Designing an antibody Fv against a bacterial GIY-YIG domain-containing protein

The surface this Fv covers on its target, a bacterial GIY-YIG domain-containing protein, combines an aromatic loop, parts of several helices and nearby strand residues. The structures and outcomes here come from a structural model, so they are plausible predictions that no measurement has confirmed.

Target sequence: MKDYYVYILLCNDGSYYTGMTSNMDARLWQHNNAYFPECYTASRLPLKLVYQTTFSDKYQAFDFEHRIKGWSRKKKQALISVDWNALSKVNN

Starting Fv: VH: EVQLVESGGGLVQPGGSLRLSCAASGFTFSKYGMTWVRQAPGKGLEWVSYINAIGSKSYYADSVKGRFTISRDNSKNTLYLQMNSLRAEDTAVYYCARVTAGFDSMIPDVWGQGTLVTVSS VL: DIQMTQSPSSLSASVGDRVTITCQASQDVGDGLNWYQQKPGKAPKLLIYDADFLQTGVPSRFSGSGSGTDFTFTISSLQPEDIATYYCQQSFWPPWTFGQGTKVEIK

The two are predicted to dock like this:
């Protein structure tokens, strides 16, 4: 079974970027090297991974990413604060 | 409607230069990465170059490194390919494409119709 | 560089047949594989991205599957307008590389 991730990056201006990928290491490389095709993160380096969660179903990951992408800053911050422990749970 | 239109192709002698343009319309050009892909007559597709949305990073196929330069002017919604030291093997139709991201792919999702470059004595 | 090997190079099938094209990467590309249709004199058209996501406006008879190194593209019921050359392409790592293409014809 392949894992799919939904993640949040903290940008240098304090804003958040929400994304999804099947390979976090490769995706972080893409963002950090300004290879990623969307403009948002390339102009806001450096970045910090502050949230990550795992799905076994690609479509569930897609649905979740689209849902949280529209959340307010406060909702995203709440998710990040709670999910320090959820990053640890990725191995469960 | 999202459109990409290439221009600047033509006949050139080996060692010569050409500059291709790709005019974008129907979308916010500065939000997207852009790529050039070429196709020699009767052959398959070959990636040439990629430039990110803000123009800060460019990537090239080994076959064109040092000879080709990709650039963009976001105020003019235009992508460019400067081709120097042209060789017969550079003969191809050159396509520009808009690039988005998926889970893992960089996705050339909208393509121009191409411009022909012929390098011949 | 990551080589993409398509099979077969060409095929001939009847209207209504299931058509299968395979693509093998020389290295793991995750789901970072796209499929394109190209008709003579035209630009490539994106059909499938990220191995199995159908691009908007593409008929549901087209599908993709696979991950890592082995990928499959399927036309469930071949139509006359599907005569074209089909390409796979990895864009997980630069340089982006295409398969050599598969020409699909109607018997």
């Amino acid at each position: 079974m392949k894992d799919y991730y939904v993640y949040i990056l903290l940008c240098n201006d304090g804003s958040y970027y929400t994304g999804m990928t099947s390979n976090m290491d490769a995706r972080l490389w893409q963002h950090n090297n300004a290879y990623f095709p969307e403009c948002y993160t390339a102009s806001r380096l450096p970045l910090k991974l502050v949230y990550q969660t795992t799905f076994s179903d690609k479509y569930q990951a897609f649905d979740f990413e689209h849902r949280i992408k529209g959340w307010s800053r406060k909702k995203k911050q709440a998710l990040i604060s709670v999910d320090w422990n959820a990053l640890s749970k990725v191995n469960n | 409607e999202v459109q990409l239109v290439e221009s600047g192709g033509g006949l050139v002698q080996p060692g010569g230069s050409l500059r291709l343009s790709c005019a974008a319309s129907g979308f916010t050009f500065s939000k997207y990465g852009m790529t050039w892909v070429r196709q020699a007559p009767g052959k398959g597709l070959e990636w040439v170059s990629y430039i990110n949305a803000i123009g800060s990073k460019s990537y090239y196929a080994d076959s064109v490194k040092g000879r080709f330069t990709i650039s963009r002017d976001n105020s003019k919604n235009t992508l460019y390919l400067q081709m120097n030291s042209l060789r017969a093997e550079d003969t191809a139709v050159y396509y520009c494409a808009r690039v988005t991201a998926g889970f893992d792919s960089m996705i050339p999702d909208v393509w121009g119709q191409g411009t022909l470059v012929t390098v011949s004595s | 560089d990551i080589q993409m090997t398509q099979s077969p190079s060409s095929l001939s099938a009847s209207v209504g047949d299931r058509v299968t094209i395979t693509c093998q990467a020389s290295q793991d590309v995750g789901d970072g594989l796209n499929w394109y249709q190209q008709k003579p004199g035209k630009a490539p058209k994106l059909l499938i991205y990220d191995a199995d996501f159908l691009q908007t406006g593409v008929p549901s008879r087209f599908s993709g599957s696979g991950s890592g190194t082995d990928f499959t593209f399927t036309i469930s019921s071949l139509q006359p307008e599907d005569i074209a050359t089909y390409y796979c392409q990895q864009s997980f790592w630069p340089p982006w590389t295409f398969g050599q293409g598969t020409k699909v014809e109607i018997k």

Numbering is sequential along each chain. The prefixes H: and L: mark the binder's heavy and light chains, and unprefixed residues belong to the target. At the start, CDR-H1, CDR-H2 and CDR-L3 surround the loop from Ala34 to Glu38. CDR-H3 touches that loop and extends toward Met20 and Phe62, while CDR-L1 and CDR-L2 meet Lys2 and Lys58. Each variant is compared with the parent sequence, the best design up to that point.

Variant 1. What does H:Y50L do in CDR-H2? Result: predicted affinity is about the same, and the parent sequence stays. H:Tyr50 rests against Tyr35 and hydrogen-bonds to its backbone. Leucine keeps the packing but has no hydroxyl for the bond. Nearby, H:Ala53 gains a backbone hydrogen bond with Pro37 and contact with Glu38, and H:Ile54 reaches Cys39, which may compensate.

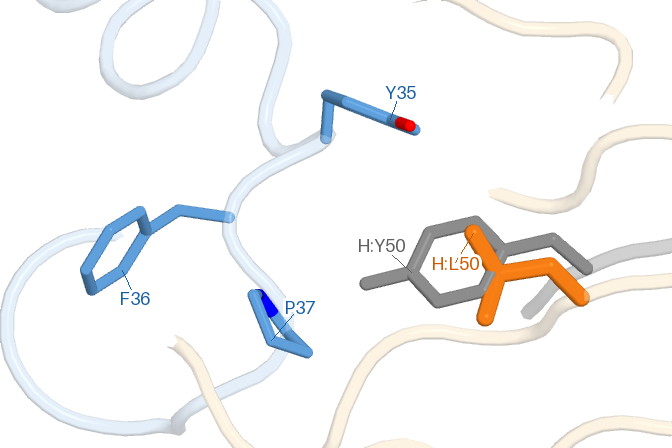
H:Y50L beside Tyr35, Phe36 and Pro37, with the old side chain gray, the new one orange and target residues blue. Here and below, any dashes link polar atoms that lie close in one sampled model; a bond that most other predictions lack is treated as absent in the text.

Variant 2. How does H:A101K/L:F92D, in CDR-H3 and CDR-L3, fare? Result: it is expected to be a much weaker binder and is dropped. In the parent sequence, H:Ala101 sits against Phe36 and Pro37, and L:Phe92 against Asn23 and Ala26. The variant cannot be placed reliably on the target, so its contacts are unknown. Putting charges into largely nonpolar contacts is a plausible cause, but neither swap can be singled out.

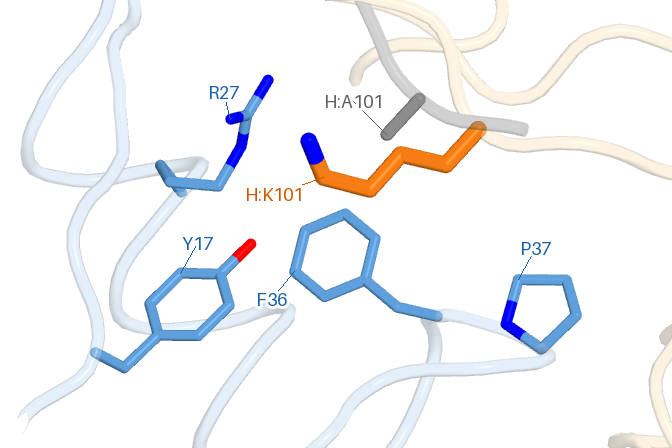
H:A101K with Tyr17, Arg27, Phe36 and Pro37.

Variant 3. What follows from H:Y59W in CDR-H2? Result: the swap is expected to enhance affinity and enters the parent sequence. H:Tyr59 touches Tyr35 and hydrogen-bonds to the backbone of Asn33. Tryptophan keeps only the Tyr35 contact, and H:Lys57 loses touch with Ala34. The contacts alone do not explain the gain, though the broader ring may cover Tyr35 better.

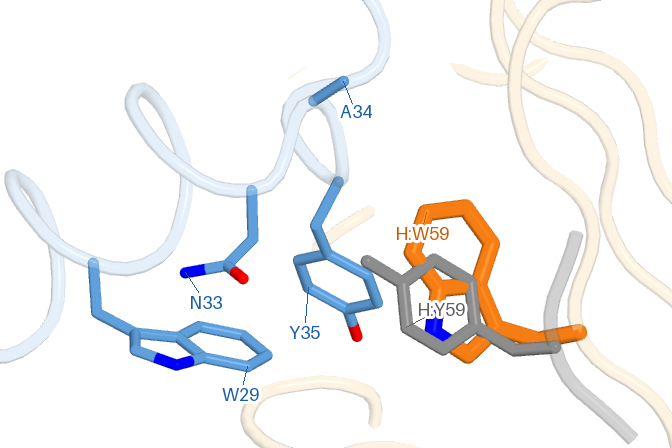
H:Y59W with Trp29, Asn33, Ala34 and Tyr35.

Variant 4. What is the effect of H:G33W in CDR-H1? Result: a large predicted loss, so glycine stays. H:Gly33 makes a backbone-to-backbone hydrogen bond with Pro37. Tryptophan replaces this with packing against Phe36 and Pro37, while H:Lys31 loses its backbone bond and packing with Cys39, and H:Tyr50 its bond to Tyr35. Gains elsewhere, including a salt bridge from H:Asp104 to Arg27, do not make up the difference. The side chain probably obstructs a close approach of the backbones.

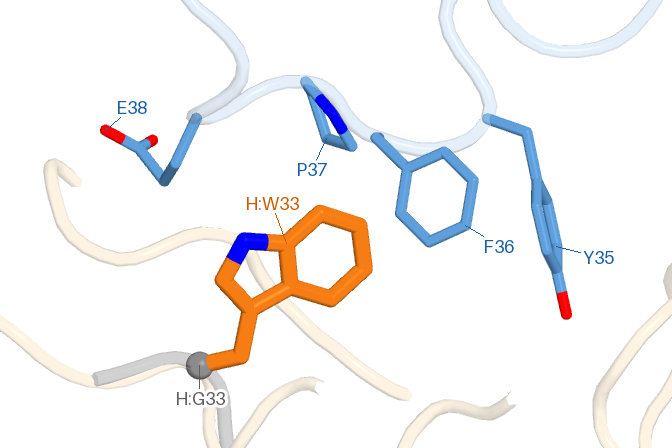
H:G33W with Tyr35, Phe36, Pro37 and Glu38, the old binder superimposed on the new pose.

Variant 5. How does L:F92W in CDR-L3 compare? Result: no appreciable change in affinity is predicted, and phenylalanine is retained. In the current parent sequence, L:Phe92 lies against Ala26. Tryptophan also reaches Asn23, its backbone hydrogen-bonds to Gln30, and L:Asp52 gains a bond to Tyr59. The site seems to accept either ring, and extra contacts do not necessarily improve a design.

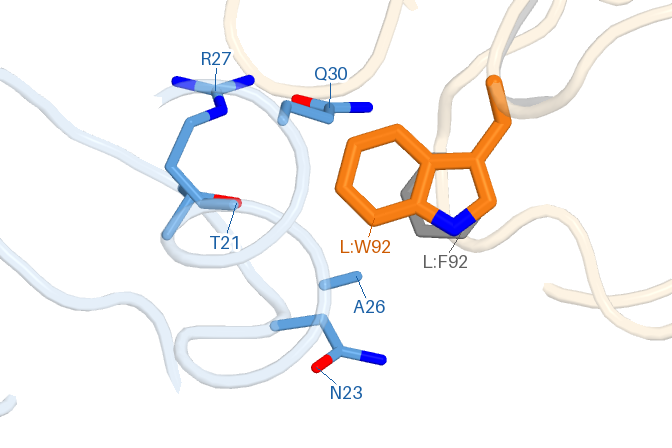
L:F92W with Thr21, Asn23, Ala26, Arg27 and Gln30.

Variant 6. What happens with H:G102A in CDR-H3? Result: predicted affinity decreases sharply, and the swap is discarded. The backbone of H:Gly102 hydrogen-bonds to Arg27, whereas alanine makes no lasting target contact. H:Lys31 also lets go of Cys39, and H:Gly33 loses its bond with Pro37. Such wide effects from one methyl group suggest that the loop needs glycine's small size or its unusual range of backbone angles.

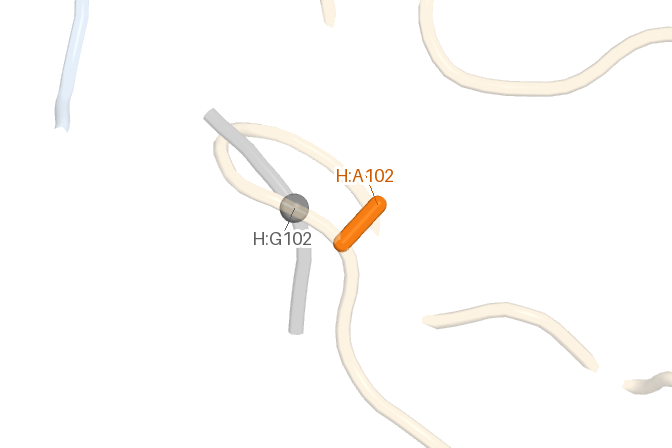
H:G102A, with no target residue near enough to be drawn.

Variant 7. What comes of H:M106F/L:G30Y, in CDR-H3 and CDR-L1? Result: a predicted gain, and both swaps are carried forward. H:Met106 contacts Tyr35 and Pro37, and phenylalanine adds Gln30 and Phe36. L:Gly30 only grazes Lys2, whereas tyrosine lies against Lys2 and Asn23 and hydrogen-bonds to Asn23. L:Asp52 also gains a bond to Tyr59. Both rings plausibly fill unused space, but their separate contributions cannot be read from this pair.

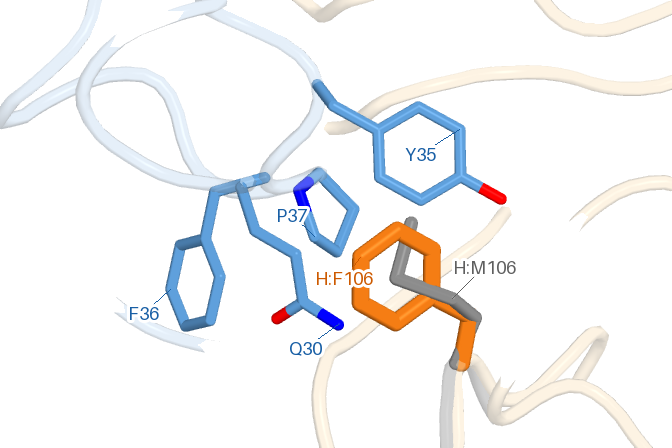
H:M106F with Gln30, Tyr35, Phe36 and Pro37.

Variant 8. How does H:G33L in CDR-H1 turn out? Result: it is expected to reduce affinity greatly and is not kept. Leucine touches Pro37 but forfeits glycine's backbone bond with it. H:Lys31 again loses its hold on Cys39, and H:Tyr50 no longer packs against Tyr35. Leucine and tryptophan cause similar disruption, which points to a lack of room for bulky side chains.

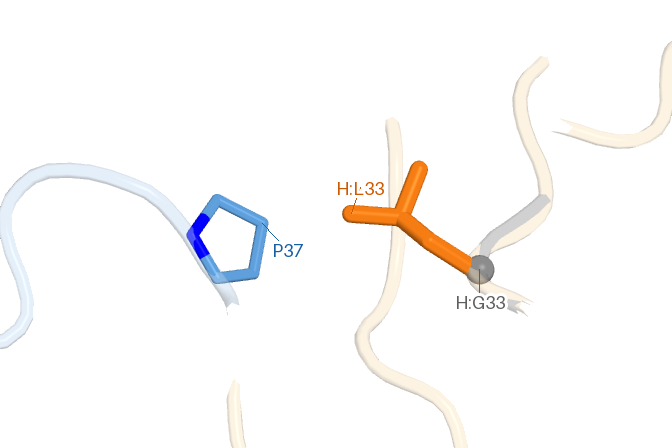
H:G33L with Pro37, the old binder superimposed on the new pose.

Variant 9. What does H:K57T/H:G102E, in CDR-H2 and CDR-H3, do? Result: the variant is expected to be a far weaker binder, and the parent sequence stands. At H:57, lysine and threonine both merely brush Asn33 and Ala34. H:Gly102 has only marginal contact with Arg27 in this parent, while glutamate lies against Met20 and Phe62, nonpolar neighbors ill suited to a charge. L:Asp50 gains a salt bridge with Lys58. Given H:G102A, losing glycine is the likelier cause, although this pair does not isolate it.

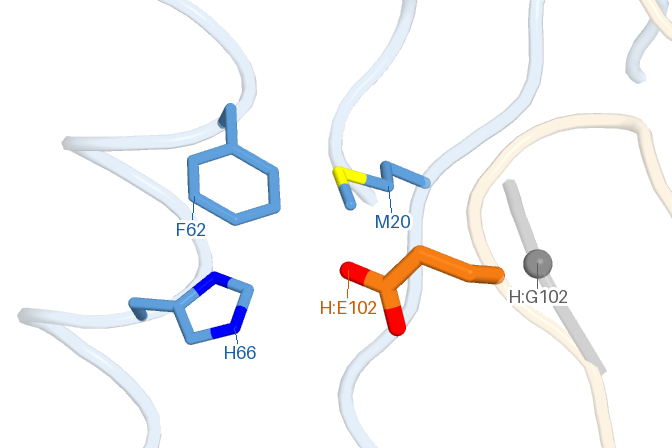
H:G102E with Met20, Phe62 and His66.

Variant 10. What is the outcome of L:Y30L in CDR-L1? Result: predicted affinity decreases, so tyrosine remains. Leucine still touches Asn23 but gives up tyrosine's hydrogen bond to it and the contact with Lys2. H:Asp104 also loses its bond to Thr21, and L:Phe92 its contact with Asn23. This polar patch appears to suit a ring with a hydroxyl better than a purely nonpolar side chain.

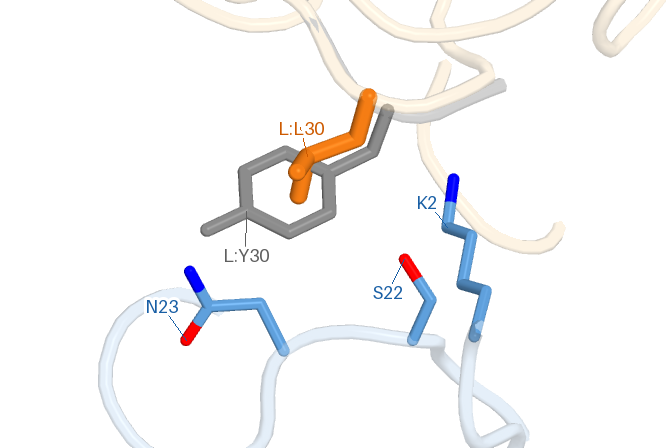
L:Y30L with Lys2, Ser22 and Asn23.

Variant 11. How does H:N52R/L:D31V, in CDR-H2 and CDR-L1, compare? Result: a large predicted loss, and neither swap is adopted. H:Asn52 hydrogen-bonds to the backbone of Ala34, and L:Asp31 forms salt bridges with Lys2 and Lys58. The model finds no dependable arrangement for the new complex. Valine cannot pair with the lysines, and arginine may be too long for asparagine's place, so either or both could be responsible.

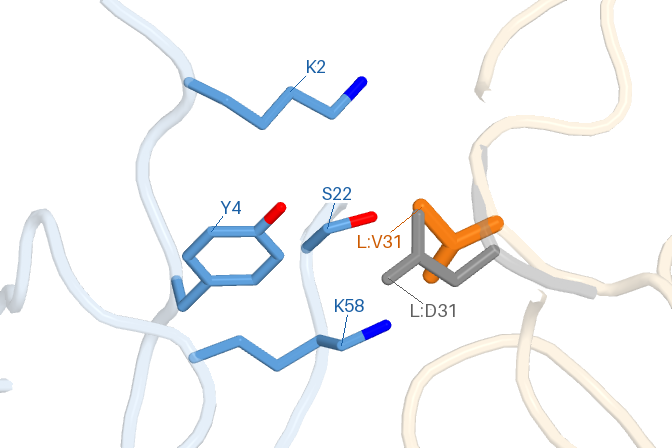
L:D31V with Lys2, Tyr4, Ser22 and Lys58.

Variant 12. What does H:N52V do in CDR-H2? Result: the swap is expected to reduce affinity and is set aside. Valine trades asparagine's hydrogen bond to the Ala34 backbone for contact with Tyr35, and H:Lys57 comes to rest against Asn33. A short polar side chain able to reach the target's backbone seems worth more here than added packing.

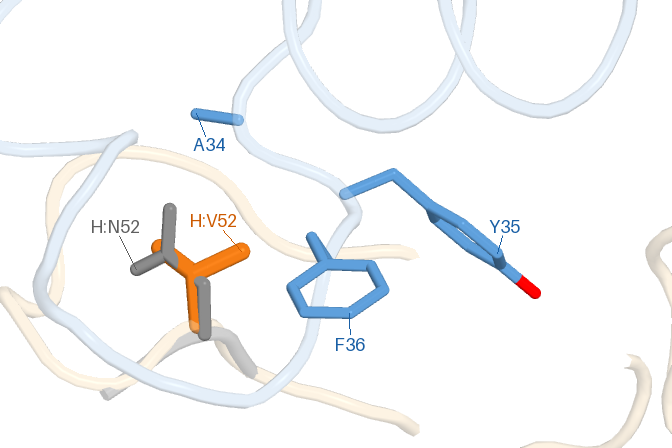
H:N52V with Ala34, Tyr35 and Phe36.

Variant 13. What follows from H:D104N in CDR-H3? Result: predicted affinity falls steeply, and aspartate is kept. Asparagine preserves the hydrogen bonds to Thr21 and Ser22, including the one to the Ser22 backbone, and adds packing against Ser22. Elsewhere, L:Asp31 loses its salt bridge with Lys2, and L:Phe53 its contact with Phe62. The local bonds do not account for the result. The negative charge itself may matter, with Lys2 and Arg27 nearby.

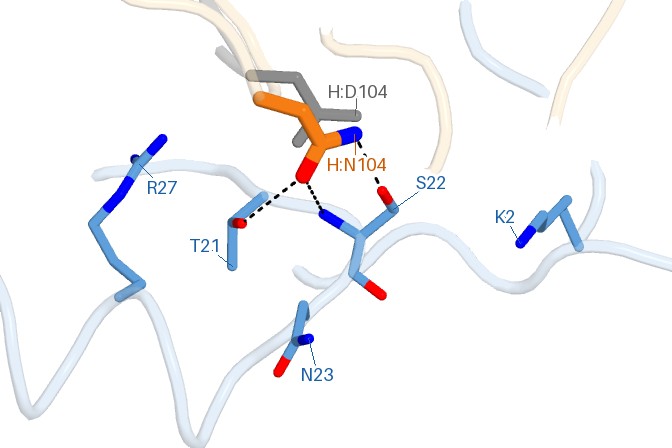
H:D104N with Lys2, Thr21, Ser22, Asn23 and Arg27.

Variant 14. How does H:F106L in CDR-H3 fare? Result: it is expected to be a weaker binder, so phenylalanine stays. Leucine retains Tyr35 and Pro37 but misses Gln30 and Phe36, much like the original methionine. H:Lys31 loses its backbone bond with Cys39, and new backbone bonds from H:Ala53, L:Ser91 and L:Phe92 do not offset the losses. A broad, flat ring probably fills this site better than an aliphatic chain.

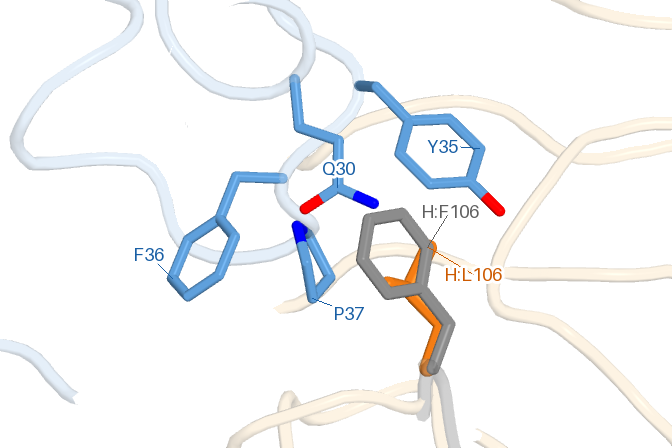
H:F106L with Gln30, Tyr35, Phe36 and Pro37.

Variant 15. What is the effect of L:F53Q in CDR-L2? Result: a predicted loss, leaving the parent sequence unchanged. L:Phe53 lies across Lys58, Tyr59 and Phe62 on a target helix. Glutamine makes only glancing contact with Lys58 and Tyr59, and H:Phe103 loses its packing against Thr21. The aromatic rings and lysine's hydrocarbon stem likely prefer a nonpolar partner to an amide.

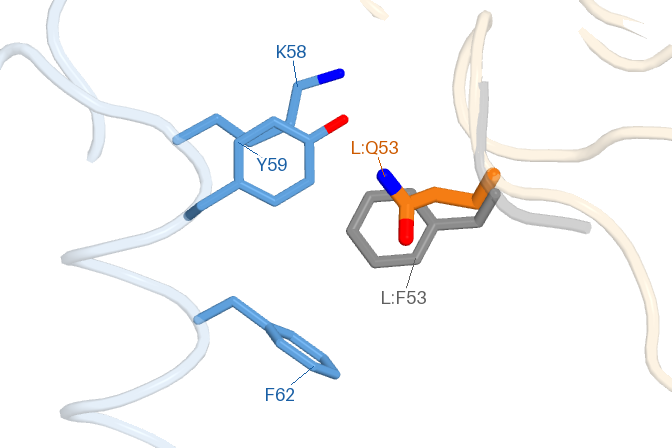
L:F53Q with Lys58, Tyr59 and Phe62.

Variant 16. What happens with L:P94F in CDR-L3? Result: predicted affinity increases, and the swap is carried forward. Proline and phenylalanine both contact Tyr35. Around them, H:Lys57 gains packing against Ala34 and Tyr35, and H:Trp59 against Trp29, while H:Phe106 loses Phe36 and L:Trp96 its hydrogen bond to Tyr35. The larger ring may enclose Tyr35 more snugly and help seat CDR-H2.

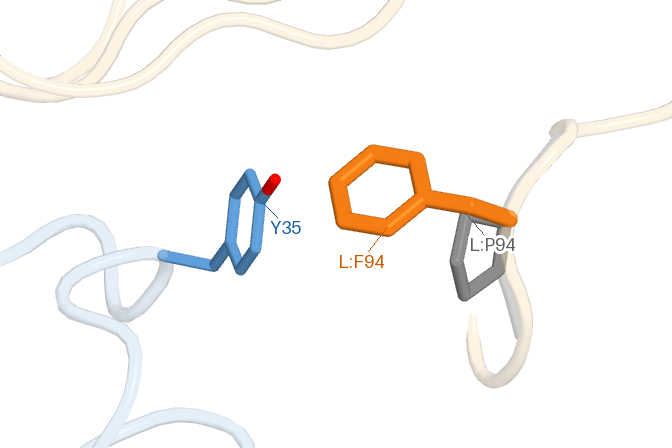
L:P94F with Tyr35.

The best design overall is Variant 16, which carries H:Y59W/H:M106F/L:G30Y/L:P94F. It is expected to be a much stronger binder than the starting Fv, and its interface is modelled with confidence.

Final Fv: VH: EVQLVESGGGLVQPGGSLRLSCAASGFTFSKYGMTWVRQAPGKGLEWVSYINAIGSKSWYADSVKGRFTISRDNSKNTLYLQMNSLRAEDTAVYYCARVTAGFDSFIPDVWGQGTLVTVSS VL: DIQMTQSPSSLSASVGDRVTITCQASQDVYDGLNWYQQKPGKAPKLLIYDADFLQTGVPSRFSGSGSGTDFTFTISSLQPEDIATYYCQQSFWFPWTFGQGTKVEIK

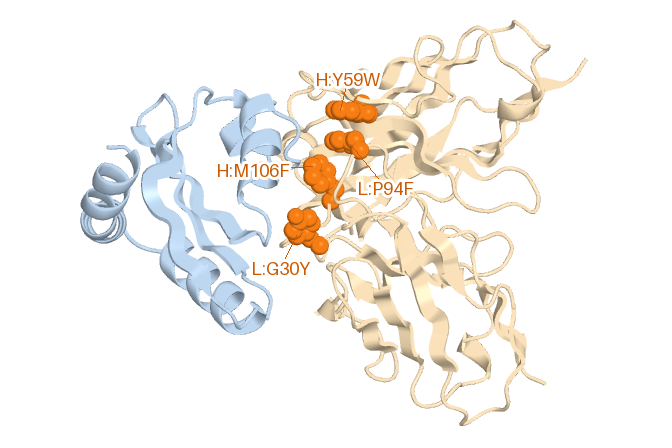
The whole final complex, with the target pale blue, the binder pale orange and side chains that differ from the start as orange spheres.

For this target, the predictions favor aromatic side chains around Tyr35, supplied by H:Trp59, H:Phe106 and L:Phe94, although H:50 accepts leucine as readily as tyrosine. They also favor L:Phe53 against Lys58, Tyr59 and Phe62, L:Tyr30 beside Asn23, and either phenylalanine or tryptophan at L:92. H:Phe103 nestles among Tyr4, Met20, Thr21, Lys58, Ala61 and Phe62 and looks like a central anchor, though no variant tests it.

Among the polar contacts, the predictions favor H:Asn52 bonding to the Ala34 backbone and a negative charge at H:104 beside Thr21 and Ser22. L:Asp31 and L:Asp52 complement the target's lysines, but their individual worth is not established. The changes to avoid are bulk at H:Gly33, replacement of H:Gly102 even by alanine, neutralizing H:Asp104 and, more tentatively, charges at the nonpolar contacts of H:Ala101 and L:Phe92.